User: The target is a 6-phosphogluconate dehydrogenase NADP-binding domain-containing protein from Pseudomonadota: MPRVAFIGLGRMGHGMAGRYLDAGFTVTLWNRSKAKAEDLIARGATWATSPEDAAIDADAVVTMVADDGASRAVWLGPKGAAKTAKAGTIAIECSTVSYDHVREMGRELNARGLIYVDCP

The starting binder is a nanobody: QVQLQESGGGLVQAGGSLRLSCAASGGTRSIFAMAWFRQAPGKAREFAAGIRSVGGKEDYEDSVKGRFTISRDNAKNTMYLQMNSLKPEDTAVYYCAAKGLWNIDDDRNEDDYAYWGKGTQVTVSS

How does it sit on the target?

Model: It gathers around target F25, which binder F32, V54, L101 and I104 all touch. Binder W102 lies against a hydrophobic patch of target I92, V117 and P120, and binder D105 forms a salt bridge with target R19. Numbering is sequential along each chain, not an antibody scheme. All structures and outcomes here are model predictions, untested by experiment.

User: What does the first step, V54M/W102Y, do?

Model: It is expected to hurt badly. Binder V54 in CDR2 touches target P2, G24 and F25, while W102 in CDR3 covers the hydrophobic patch. With a longer chain at one and a smaller, more polar ring at the other, the binder has no reliable placement, and neither replacement can be singled out. The starting design remains the parent, the best so far, on which each step builds.

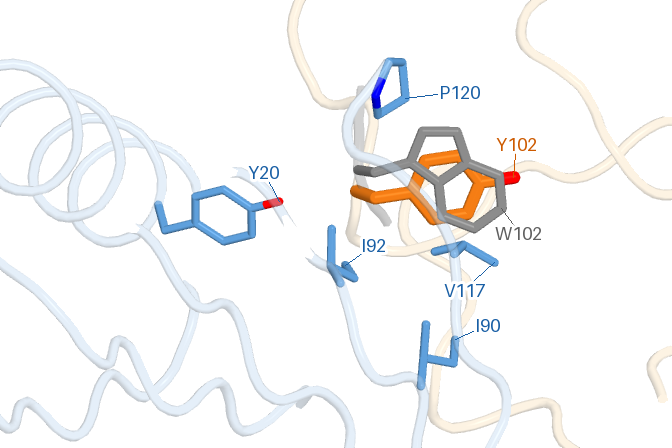
W102Y with target I92, V117 and P120, showing the old side chain in gray, the new in orange and target residues in blue. The close-ups each come from a single predicted structure, whose polar contacts are dashed; a bond that most other predictions lack is treated as absent in the text.

User: And V54S alone?

Model: This too is expected to hurt greatly. The pose becomes uncertain, perhaps because small, polar serine cannot replace valine's nonpolar contact with target P2 and F25.

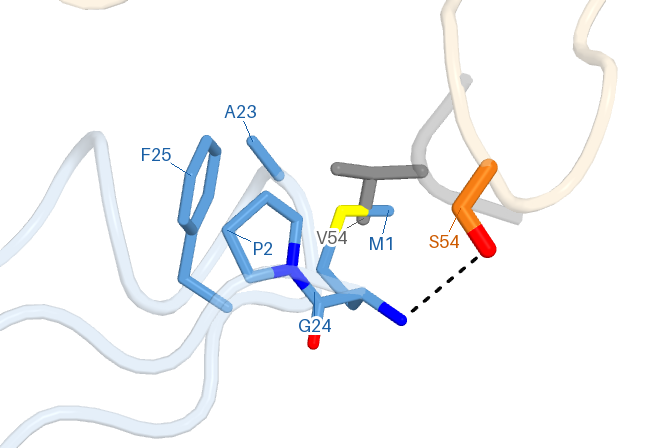
V54S beside target P2, G24 and F25.

User: What about R29G in CDR1?

Model: It is expected to hurt. Binder R29 rests against target G88. Glycine removes that side chain and may loosen the loop, though the variant's placement is too uncertain to tell.

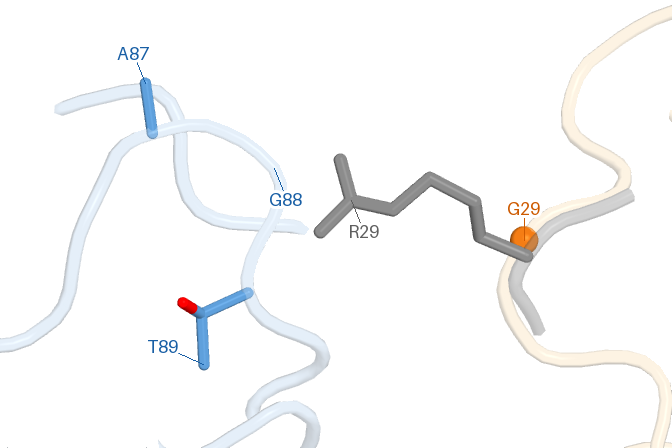
R29G laid onto the parent's pose, near target A87, G88 and T89.

User: How does W102F fare?

Model: Expect it to hurt severely. No dependable pose emerges. Phenylalanine is aromatic too, but may be too small to span target I92, V117 and P120 as tryptophan does.

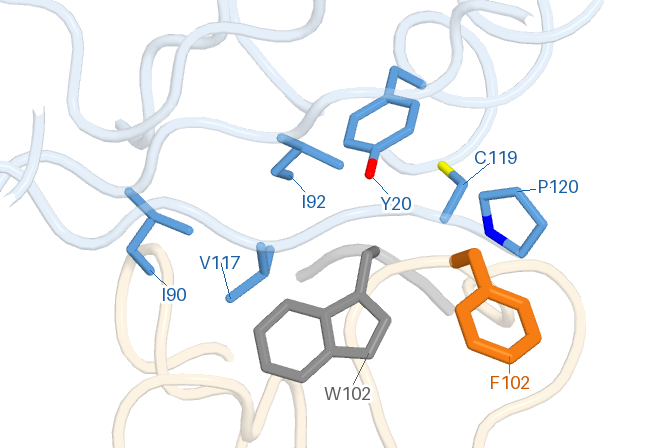
W102F among target I92, V117 and P120.

User: And F32K?

Model: That is expected to hurt a great deal. Binder F32 in CDR1 lies against target A23 and F25. Lysine brings a charge to this nonpolar spot, a plausible reason the binder finds no clear position.

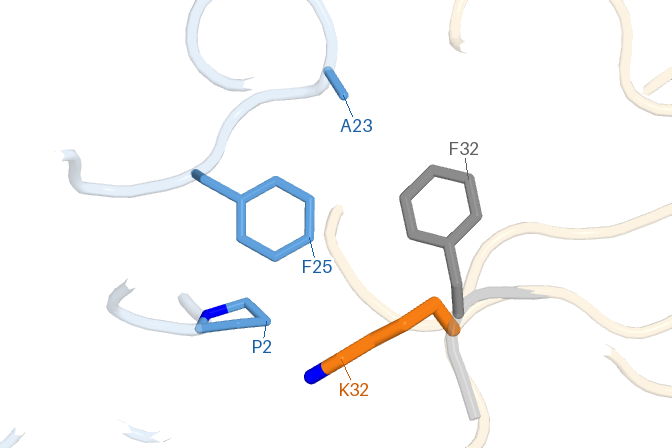
F32K laid onto the parent's pose, with target P2, A23 and F25.

User: What comes of F32L/D105E?

Model: The pair is expected to hurt badly. Leucine removes the ring facing target A23 and F25, and glutamate lengthens the acid paired with target R19. The pose is unresolved, and either could be responsible.

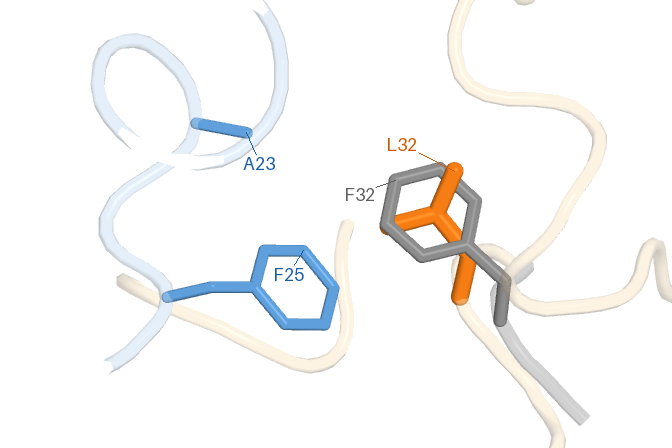
F32L next to target A23 and F25.

User: What about W102M?

Model: It is expected to hurt, though less than W102F. Flexible methionine might adapt somewhat to the patch around target I92, but it lacks tryptophan's broad face and gives no trustworthy pose.

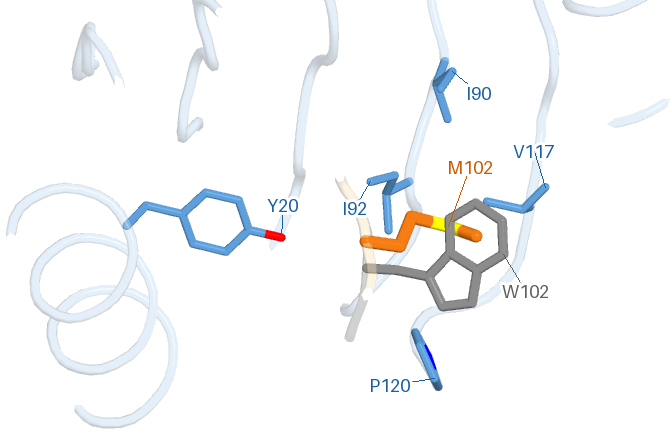
W102M with target I92, V117 and P120.

User: And L101F in CDR3?

Model: This is expected to help greatly. Binder F101 keeps leucine's backbone hydrogen bond to target Y20 and its contact with F25, and also reaches target P2. The larger ring probably fills this hydrophobic space more fully. The variant becomes the parent.

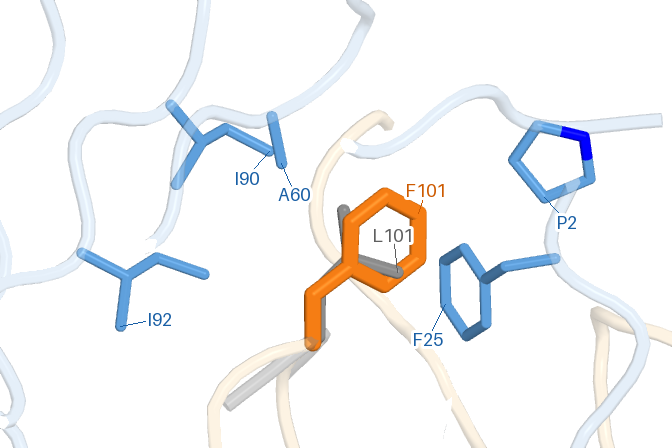
L101F among target P2, F25, A60, I90 and I92.

User: What does S30R do to that parent?

Model: It is expected to hurt severely. Binder S30 sits against target I90, where a long, charged arginine may not fit, and the binder can no longer be placed reliably.

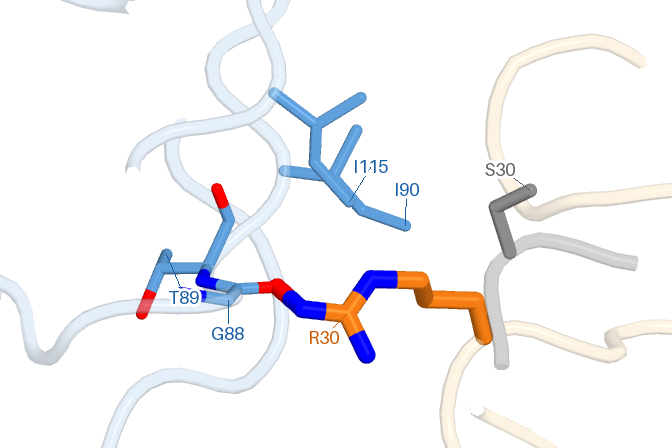
S30R near target G88, I90 and I115.

User: And F32Y?

Model: Expect this to hurt badly as well. Tyrosine adds only a hydroxyl, yet the pose becomes doubtful, suggesting little tolerance for extra length or polarity beside target A23 and F25.

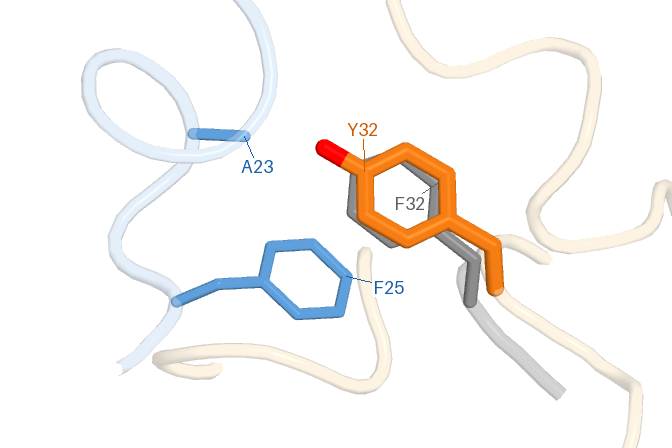
F32Y beside target A23 and F25.

User: How about E58T/D105Q?

Model: Together they are expected to help. Binder Q105 trades the salt bridge with target R19 for a hydrogen bond and close packing, while position 58 has no lasting target contact before or after. Elsewhere, binder R29 gains a salt bridge with target D59. Both replacements remove a negative charge, but neither can take the credit alone. Both pass into the parent.

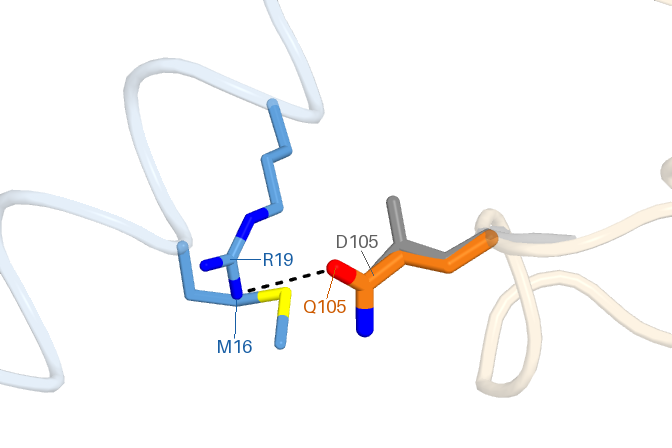
D105Q with target M16 and R19.

User: What happens with F32L/F101W?

Model: This step is expected to hurt greatly. Binder W101 keeps target Y20 and F25 and exchanges P2 for V4, A60, I90 and I92, while binder L32 loses target A23. Other contacts appear, but binder R29, S30 and V54 part from target D59, I90 and G24, respectively. The bulkier ring may displace its neighbours, or losing F32 may be the main cost. The parent stays.

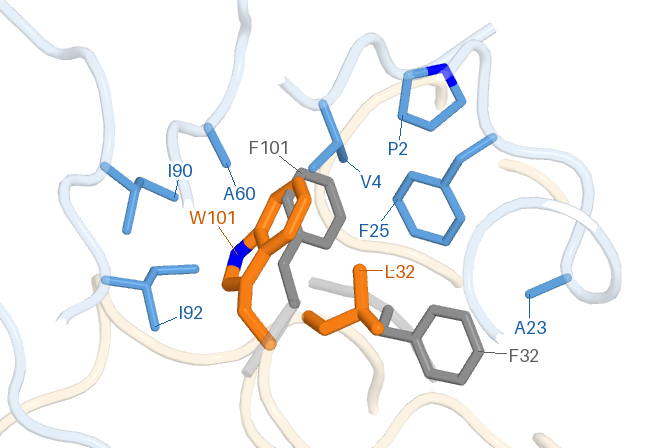
F32L/F101W with target P2, V4, A23, F25, I90 and I92.

User: And S53F in CDR2?

Model: It is expected to help. The contacts do not explain why: neither residue steadily touches the target, and binder R29 loses its salt bridge with target D59. S53F joins the parent.

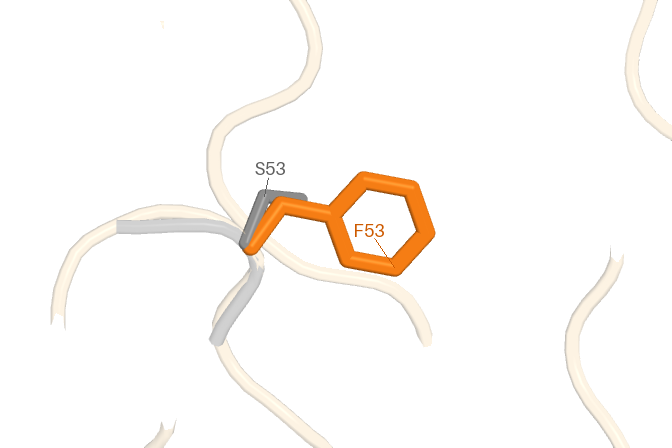
S53F, with no target residue close enough to draw.

User: What does the reversal F101L do?

Model: It is expected to hurt a great deal. Leucine retains target Y20 and F25 but loses P2, and the return of binder R29's salt bridge does not compensate. This supports the value of the ring, and F101 stays.

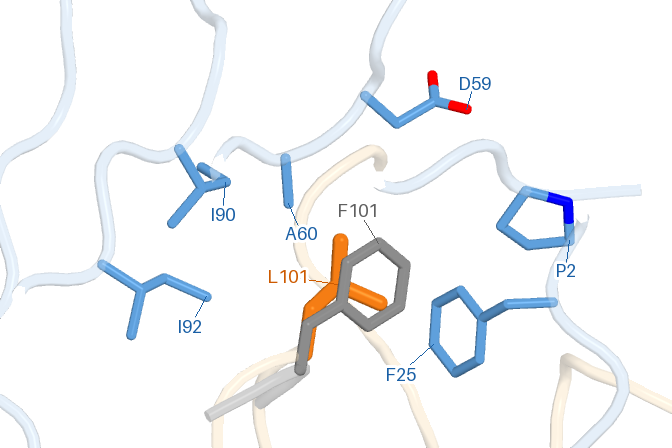
F101L among target P2, F25, D59 and I90.

User: And F32D?

Model: Aspartate is expected to hurt severely. A short, charged side chain seems a poor partner for target A23 and F25, and no convincing pose remains.

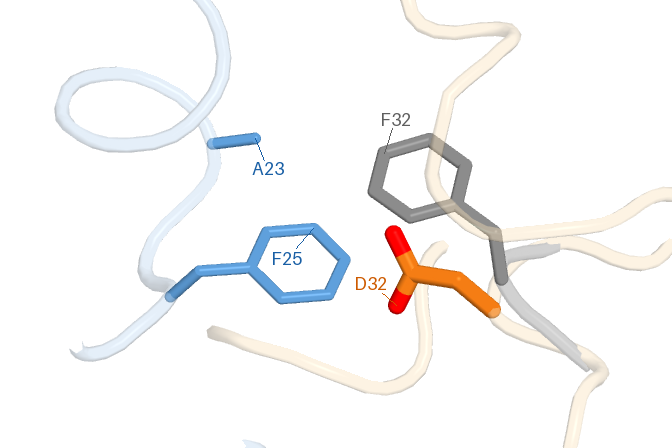
F32D laid onto the parent's pose, beside target A23 and F25.

User: What about S30Q/I104L?

Model: Expect the pair to hurt badly. Binder Q30 still touches target I90, and L104 still meets target R19, Y20 and F25. However, target I90 loses binder W102 and gains F101, and binder R29 hydrogen bonds to the backbone of target G88. The altered shapes may shift the fit, though their effects cannot be separated.

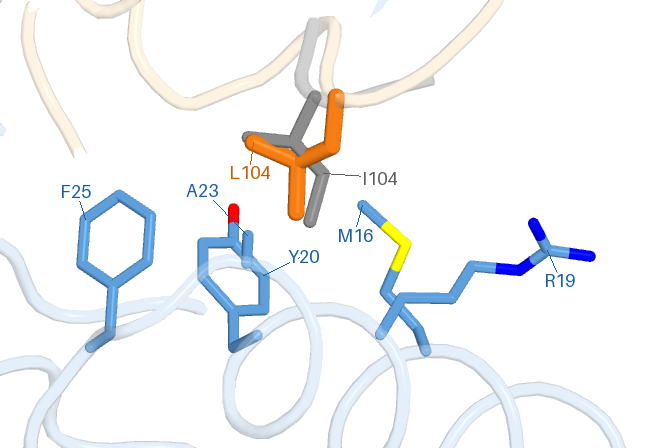
I104L with target R19, Y20 and F25.

User: And G55R?

Model: It is expected to hurt. Binder G55 only grazes target A23, whereas arginine lies against target M1 and G24. The added contact does not explain the result; the loop may need glycine's flexibility.

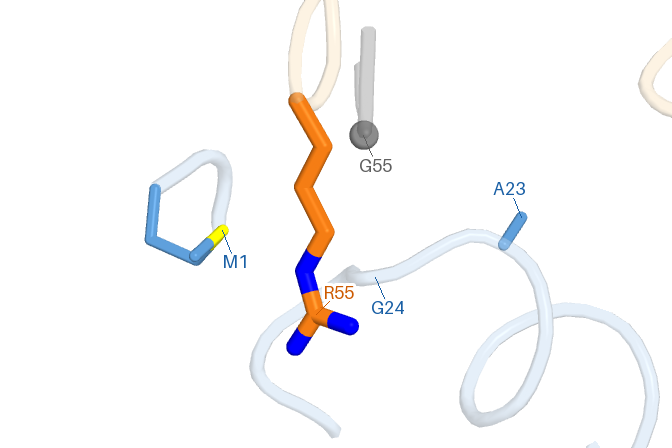
G55R near target M1, A23 and G24.

User: Which design is best overall?

Model: The one carrying S53F/E58T/L101F/D105Q, predicted to be far better than the start, with a confidently modelled interface: QVQLQESGGGLVQAGGSLRLSCAASGGTRSIFAMAWFRQAPGKAREFAAGIRFVGGKTDYEDSVKGRFTISRDNAKNTMYLQMNSLKPEDTAVYYCAAKGFWNIQDDRNEDDYAYWGKGTQVTVSS

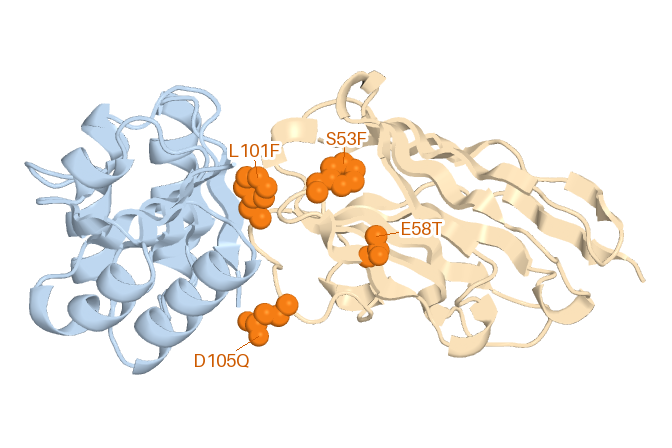
The final complex, with the target pale blue, the binder pale orange and side chains that differ from the start as orange spheres.

User: What does this target want from a binder?

Model: The predictions favor closely fitted hydrophobic side chains around target F25: phenylalanine at binder 32 and 101, and valine at 54. They also favor tryptophan at 102 against target I90, I92 and V117, a small serine at 30, and keeping R29 and G55. Binder I104 and neutral Q105 face target R19, though the evidence for them, as for T58, comes only from paired replacements. F53 is favored without steady contact.

They argue against charged or polar groups at 32, serine at 54, smaller side chains at 101 or 102, and long ones at 30 or 55. Fit on this nonpolar surface appears to matter more than extra contacts or salt bridges.